# Design review: a minibinder against a DUF3109 domain-containing protein

Target, a DUF3109 domain-containing protein: MTKTKIPIKNVLKEVYKQKGFPTGPFNACLTCKCGQNALGAACCKYGVYIDKESYDHIIKHKKYFEKKIGIKMEEFFDKRWSKDPEYLGGKPIGTRVINKSCSFRSPSGQGCEIVSLVFKKNLPKRMIPSACRIYPITWDKGIMCLEKIKKNCVCIDKNHKTKKSIYQTQKKEIEDIFCFTNKL

Starting binder: SEEEELAKKLEAAYDLLDALEKKKSPDDPEVIEVREMVEDIHRQKARIQLKKPYTKEELEEIKKKRKELR

In silico complex, binder last:
């Protein structure tokens, strides 16, 4: 079954030059302690916009998340959806900021409860929001580029032990999420 | 206030957990106990925070910053 993908026209050089994750992409979100003391999970500080496809997978596990986080499922999200074809399923919704980070951040201060459940139960990777799967890669108006990587981010290889670029480490996630409309 | 007290407790509990995890395995009973304490404080603070909706200004700031990060 062919799944929807986000169209990309261009990839900026920075995506090919930045060194990637030593342990692989969203694996770091299982144990991430970046900003553990509640002052700022760097990439989760303001929540994220999540894809409709991610949302549809997440709500199937309502009881798990409500028990783990201790609030009702509707409180995990903003009140309103947006329409944006640059998200899987064409309409994203924001996650609520709770205790200075995304509502899905583990209450232990370590990791993401969405990623943890996907790995624990071998659930579809599209349950994880597209923005989270490819961090620090981002996109806008068909252009793939990098977010500013904060100095306290511990998941990116600052010691250059990996020879792989961020594009290479994220390649499988990029191929699942995006389609390239200007093949060179 | 209750929220401010819980925020201080949560910060201290996170610092304790981090220090313990540097010296002990994640399966150590003391680490497990402190992790559970951290989680309970986090849940309590979350429920109190939810009693106060975002102001219009707070929501717009969050949306702006979130868009910058995608």
């Amino acid at each position: 079954m062919t799944k929807t993908k986000i169209p990309i026209k261009n990839v900026l050089k920075e995506v090919y030059k930045q060194k990637g994750f030593p342990t692989g992409p969203f694996n770091a979100c299982l144990t991430c302690k970046c900003g553990q003391n509640a002052l700022g999970a760097a990439c989760c500080k303001y929540g994220v916009y999540i894809d409709k496809e991610s949302y549809d997978h997440i709500i199937k596990h309502k009881k798990y998340f409500e028990k783990k986080i201790g609030i009702k499922m509707e409180e995990f999200f903003d009140k309103r959806w947006s329409k944006d074809p640059e998200y899987l399923g064409g309409k994203p919704i924001g996650t609520r900021v709770i205790n200075k980070s995304c509502s899905f951040r583990s209450p232990s201060g370590q990791g993401c409860e969405i990623v943890s459940l996907v790995f624990k139960k071998n659930l579809p990777k599209r349950m994880i929001p597209s923005a989270c799967r490819i961090y620090p890669i981002t996109w806008d108006k068909g252009i793939m580029c990098l977010e500013k990587i904060k100095k306290n981010c511990v998941c990116i290889d600052k010691n250059h032990k990996t020879k792989k670029s961020i594009y290479q480490t994220q390649k499988k996630e990029i191929e699942d999420i995006f389609c390239f409309t200007n093949k060179l | 206030s209750e929220e401010e007290e819980l925020a201080k407790k949560l910060e201290a509990a996170y610092d304790l957990l981090d220090a313990l995890e540097k010296k002990k395995s994640p399966d150590d009973p003391e680490v497990i106990e402190v992790r559970e304490m951290v989680e309970d404080i986090h849940r309590q603070k979350a429920r109190i925070q939810l009693k106060k909706p975002y102001t219009k200004e707070e929501l717009e700031e969050i949306k702006k910053k979130r868009k910058e990060l995608r």

All structures and binding outcomes here were computed, and none was tested in the laboratory.

## Helix 2 and the binder's loops

With L17I, E39K and R66Y in place, the first candidate was predicted to engage the target far worse than the parent sequence, here the starting binder. No reliable placement emerged, leaving only the old contacts to interpret. Leu17 in helix 1 had no lasting contact, but Glu39 in helix 2 had formed a salt bridge with target Lys68. Arg66, in the C-terminal loop, had paired with target Asp78 and hydrogen-bonded to the backbone of Tyr46 and Thr95. Disrupting either charge pair could have contributed.

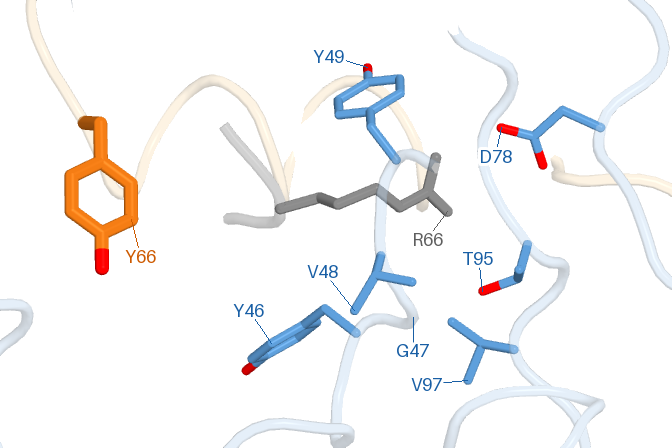
R66Y, overlaid on the earlier pose near target Tyr46, Asp78 and Thr95, with the old side chain gray, the new one orange and target residues blue. Each close-up shows one of several predicted models, with close polar atoms joined by dashes; the text goes by what most predictions agree on, which may be fewer bonds.

Combining E21S, E39Q and L69Y was expected to make binding poorer. In helix 1, Ser21 gave up marginal contacts with target Lys33 and Gln110. Neutral Gln39 still lay against target Pro107 and Ser108 but lost the Lys68 salt bridge. In the loop, the larger Tyr69 reached target Cys43 and Lys150 as well as Glu147. No single cause could be isolated, and the starting binder was retained.

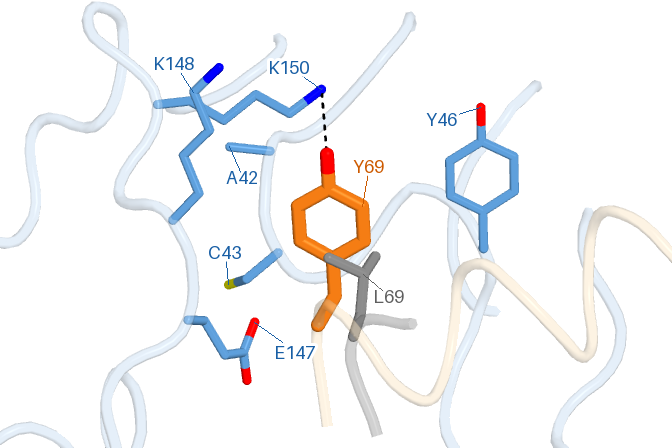
L69Y beside target Cys43, Glu147 and Lys150.

In simulations of the complex, the E68G candidate was predicted to bind more favorably than the parent sequence, and it was carried forward. Glu68 had no stable partner, whereas Gly68 hydrogen-bonded through its backbone to target Tyr87. Neighboring binder Lys67 gained a backbone hydrogen bond with target Gly47 and contact with Cys43, although binder Leu69 left target Glu147. Glycine's flexibility may have let the loop settle its main chain against the target.

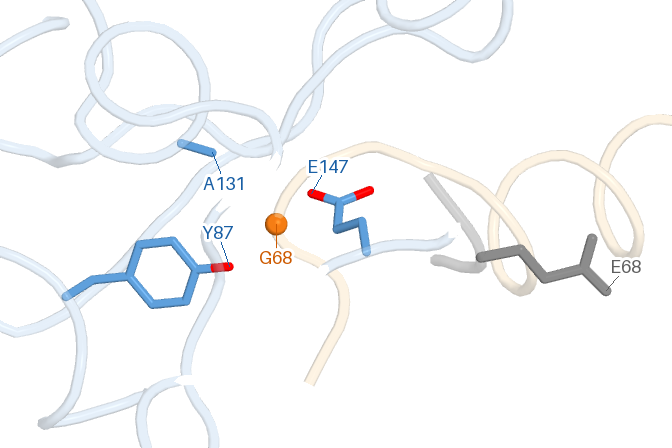
E68G near target Tyr87, Ala131 and Glu147, with the old binder overlaid on the new pose.

Y54W with R66H left a far weaker predicted binder, and neither was kept. In the loop after helix 2, Tyr54 had packed against and hydrogen-bonded to target Arg96 and Val97, but Trp54 held no lasting contact. His66, shorter than arginine and usually neutral, lost the salt bridge to target Asp78 and the backbone hydrogen bonds, only grazing Tyr49 and Tyr87. The binder shifted, and helix 3 lost contacts with target Val97 and Tyr46. Arg66 again looked important, though it had not been changed alone.

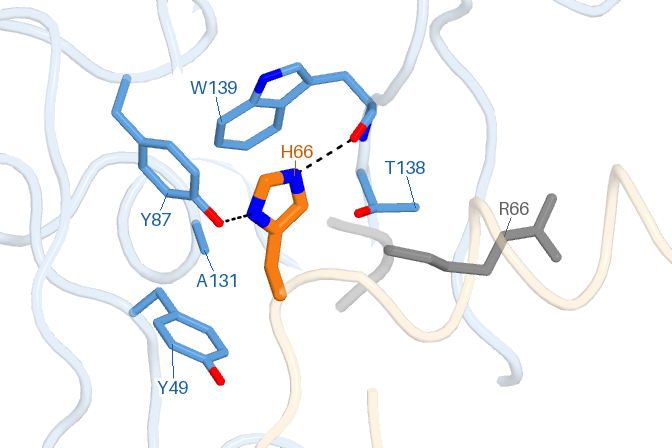
R66H near target Tyr49 and Tyr87, with the old binder overlaid on the new pose.

## The surface around target Asn99 and Pro107

H42N and K65Y produced tighter computed binding, and this candidate became the parent sequence. In helix 2, Asn42 kept histidine's packing and hydrogen bond at target Pro107 but lost the backbone bond to Asn99. In helix 3, Tyr65 rested on target Tyr46 as lysine had, perhaps offering that ring a better, aromatic partner. Binder Asp18 and Glu21 also gained salt bridges with target Lys33. The credit could not be divided between the substitutions.

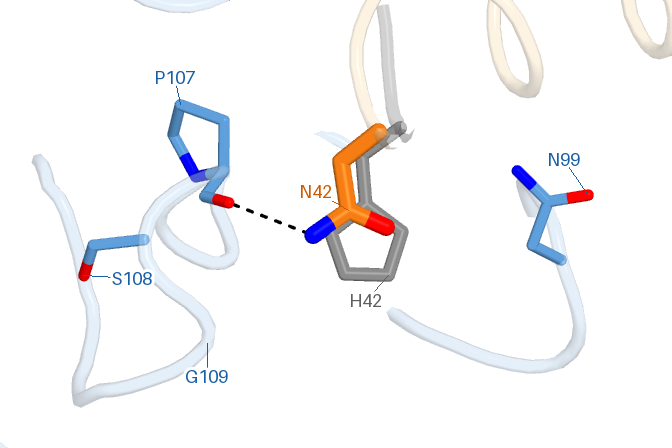
H42N beside target Asn99, Pro107 and Ser108.

N42Y with E61Q probably made no real difference to modeled binding, and the pair was set aside. Tyr42 traded a hydrogen bond to the target's Pro107 backbone for packing across Asn99 and Pro107. In helix 3, Gln61 preserved glutamate's packing and hydrogen bond with target Tyr46. Elsewhere, binder Tyr14 and Lys45 gained hydrogen bonds while Glu39 lost its salt bridge, so gains and losses may have balanced.

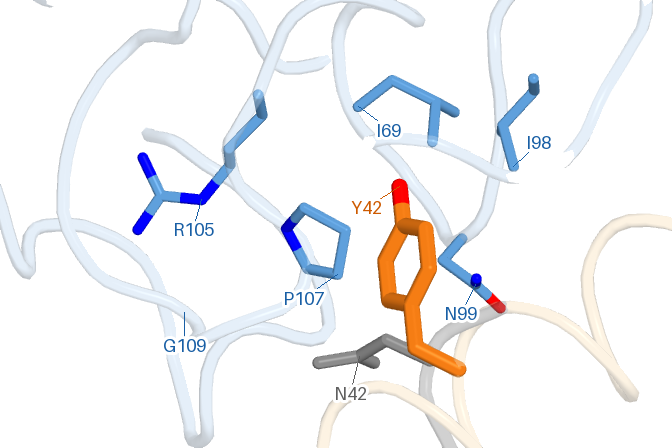
N42Y among target Ile98, Asn99 and Pro107.

With V38A, N42Y and Y54Q in place, the target was predicted to be engaged better, and all three entered the parent sequence. In helix 2, Ala38 gave up valine's contact with target Ser108 and only brushed Pro107. Tyr42 covered target Asn99 and Pro107 and regained the backbone bond to Asn99. Gln54 stayed against target Arg96 without tyrosine's hydrogen bonds. Since N42Y had brought no gain alongside E61Q, context apparently mattered. A smaller residue one helical turn away may have accommodated the ring, but the contacts did not settle this.

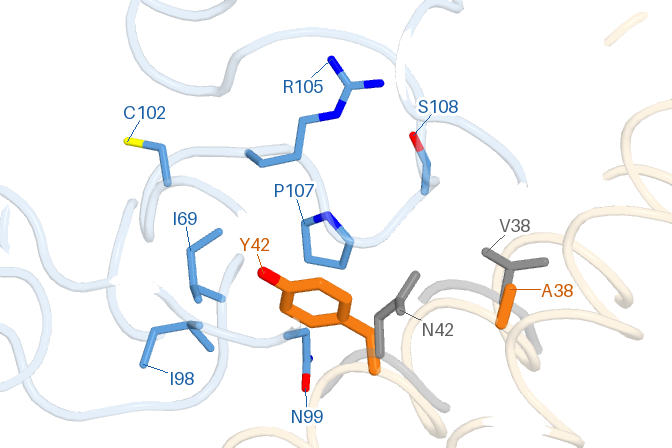
N42Y and V38A near target Asn99, Pro107 and Ser108.

With Y42F, binding was expected to be comparable, and tyrosine stayed. Phe42 preserved the packing on target Asn99 and Pro107 and the backbone hydrogen bond to Asn99. The hydroxyl therefore seemed dispensable, with the ring supplying the side chain's contact.

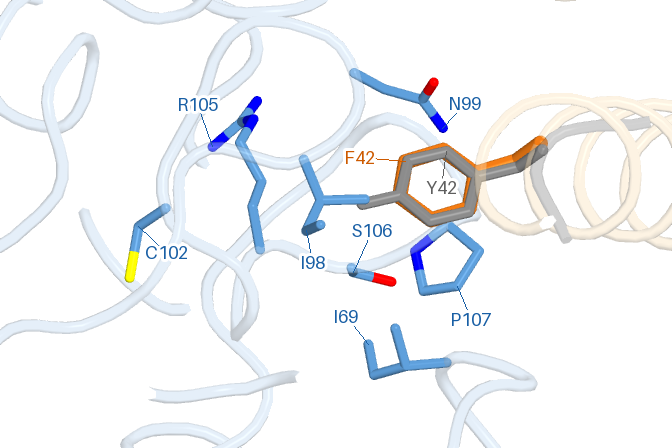
Y42F beside target Asn99, Arg105 and Pro107.

## Polar contacts at target Gly70 and Lys33

In the modeled complex, the R47K candidate was predicted to bind about as favorably as the parent sequence and was not adopted. Arg47 in helix 2 had donated a hydrogen bond to the backbone of target Gly70, which the shorter lysine scarcely reached. Binder Glu21 regained its salt bridge with target Lys33, so the lost bond was perhaps either minor or offset.

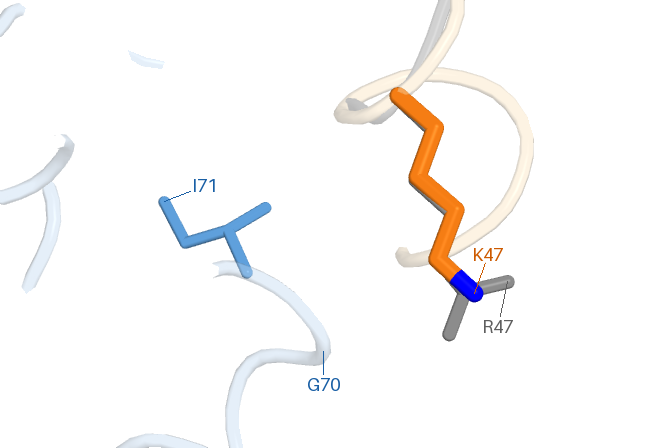
R47K next to target Gly70 and Ile71.

R47A left a roughly equally good binder by prediction, and the parent sequence again stood. Alanine removed the charge and the bond to target Gly70 with no compensating contact. This suggested that the hydrogen bond contributed little, as often happens when water can satisfy the same groups.

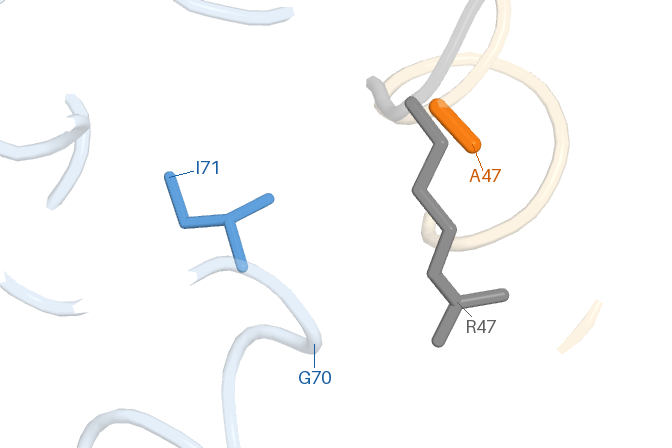
R47A next to target Gly70 and Ile71.

L17I and D18N, both in helix 1, produced essentially equivalent computed binding and were not retained. Ile17 lost a faint contact with target Ser108. Asn18 hydrogen-bonded to target Lys33 and Gln36, where aspartate had only skimmed Lys33, and binder Arg35 gained a bond to the target's Ser108 backbone. These polar contacts may have done little more than repay the cost of displacing water.

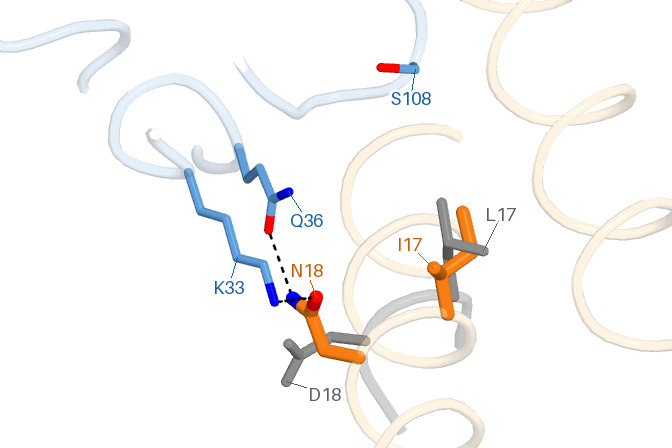
D18N and L17I near target Lys33, Gln36 and Ser108.

## The C-terminus and the helical packing surfaces

Together, R47K, Q49M and R70Q probably impaired binding, according to the predictions, and were dropped. Lys47 again only grazed target Gly70, a change that had been neutral alone, so suspicion fell on the others. Gln49 in helix 2 had hydrogen-bonded to the backbone of target Val97 and Asn99, which methionine could not reproduce. Terminal Arg70 had formed salt bridges with target Asp84 and Glu86 and lain against Tyr87 and Trp139. Uncharged Gln70 made only glancing contact with this acidic, aromatic patch.

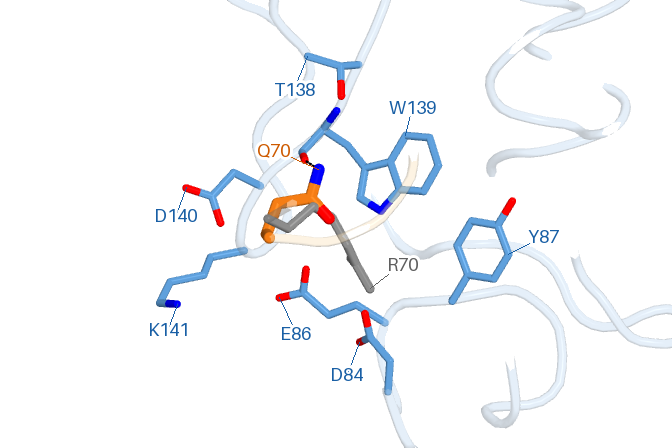
R70Q among target Asp84, Glu86, Tyr87 and Trp139.

With Y14P, L50F and L69K in place, predicted engagement was far worse than for the parent sequence, which was kept. Tyr14 had spread over target Gln36 and Pro107 through Gly109, hydrogen-bonding to the Pro107 backbone. Pro14 merely brushed target Asn37 and, lacking a backbone amide hydrogen, may also have distorted helix 1. In helix 2, Phe50 kept contact with target Glu75 but lost leucine's hydrophobic partners, Ile71 and Ile98. Lys69 lay on target Tyr49 as leucine had, making positions 14 and 50 the likelier causes.

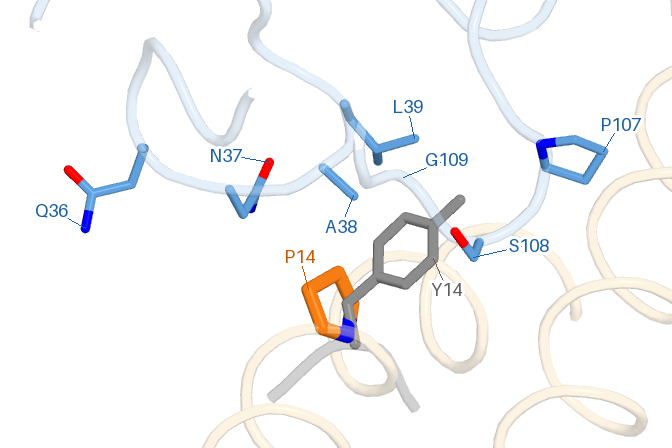
Y14P near target Gln36, Asn37, Pro107 and Ser108.

Y65W alone was expected to make binding poorer, so tyrosine remained. Trp65 still met target Tyr46 and also reached Lys150. However, binder Arg66 lost its packing against target Val48 and Gly94, and binder Lys67 came away from target Cys43. The bulkier ring plausibly disturbed the seating of the adjacent loop.

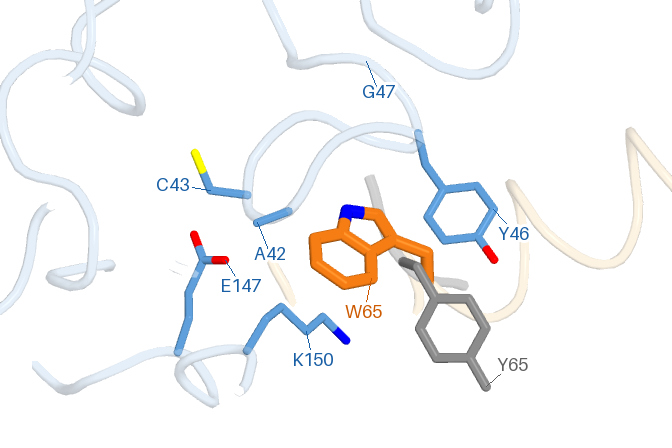
Y65W beside target Cys43, Tyr46 and Lys150.

In simulations, the candidate carrying E39Y, K45F and R70Q was predicted to bind less favorably than the parent sequence and was set aside. In helix 2, Tyr39 kept glutamate's contacts with target Pro107 and Ser108, while Phe45 touched target Asn99 without lysine's hydrogen bond. Gln70 lost the salt bridges to target Asp84 and Glu86 and found no stable partner. The binder shifted, and its Tyr42 left target Asn99. This again pointed to a role for Arg70, without isolating it.

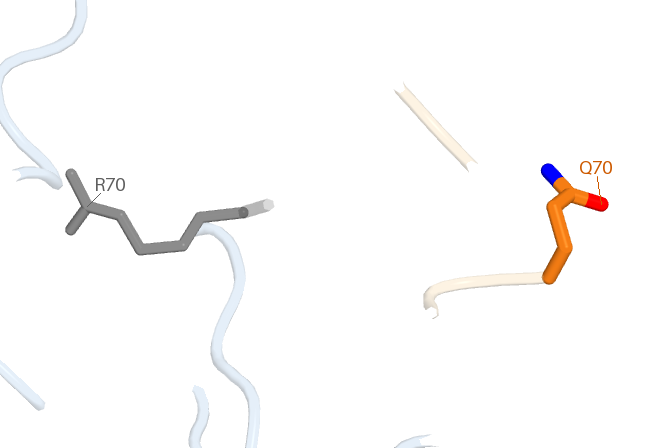
R70Q, with the old binder overlaid on the new pose and no target residue near enough to draw.

R43A, A46F and E61N produced far looser predicted binding and were rejected. In helix 2, Ala43 lost arginine's hydrogen bond to the target's Lys68 backbone and most of its contact with Ile69 and Gly70. Phe46 pressed against target Ile69, Ile71, Ile98 and Ser103, where alanine had made only slight contact. Meanwhile, binder Tyr42 and Gln49 lost hydrogen bonds and Leu50 left target Ile98, suggesting that the new ring crowded out its neighbors. Asn61 stayed on target Tyr46.

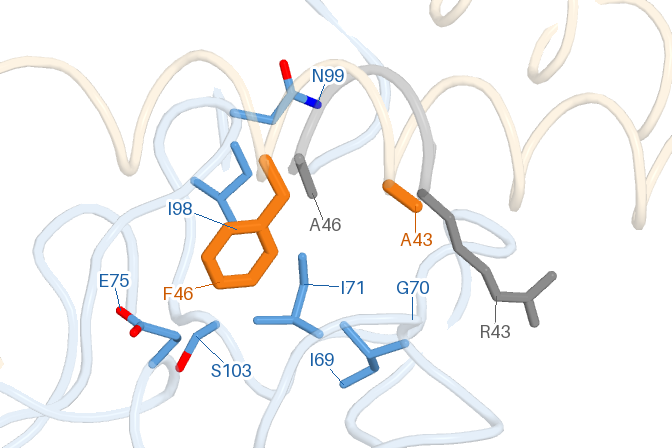
A46F and R43A near target Ile69, Gly70, Ile71 and Ile98.

## The whole interface

The best design came from the seventh candidate and differed from the start by V38A, H42Y, Y54Q, K65Y and E68G. It was predicted to bind far better than the starting binder, with a confidently modeled interface.

Final binder: SEEEELAKKLEAAYDLLDALEKKKSPDDPEVIEVREMAEDIYRQKARIQLKKPQTKEELEEIKKYRKGLR

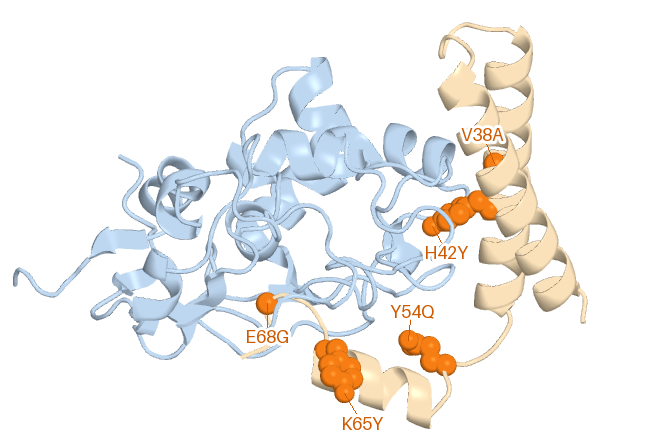
The final complex, with the target pale blue, the binder pale orange and side chains that differ from the start as orange spheres.

The predictions favored a closely seated, positively charged C-terminal loop. Binder Arg66 paired with target Asp78, Arg70 with target Asp84 and Glu86, and Lys67 and Gly68 bonded to the target through their backbones. Glycine at 68 was the only improvement shown in isolation, and the case for the arginines rested on combined substitutions. At binder position 65, against target Tyr46, tyrosine was preferred to tryptophan.

Along the helices, the favored binder placed Tyr14 and either tyrosine or phenylalanine at 42 around target Pro107, with a small residue at 38. It offered hydrogen-bonding side chains at 43, 45 and 49, kept alanine at 46, and set Leu50 against target Ile71 and Ile98. These preferences, too, came mostly from grouped changes. Binder position 47 tolerated lysine or alanine, and conservative changes at 17 and 18 made little difference.

The predictions disfavored candidates that removed Arg66 or Arg70, put proline at 14, or introduced larger rings at 46, 50 or 54. Added contact was a poor guide when it came at the expense of the binder's existing packing and its hydrogen bonds to the target's backbone.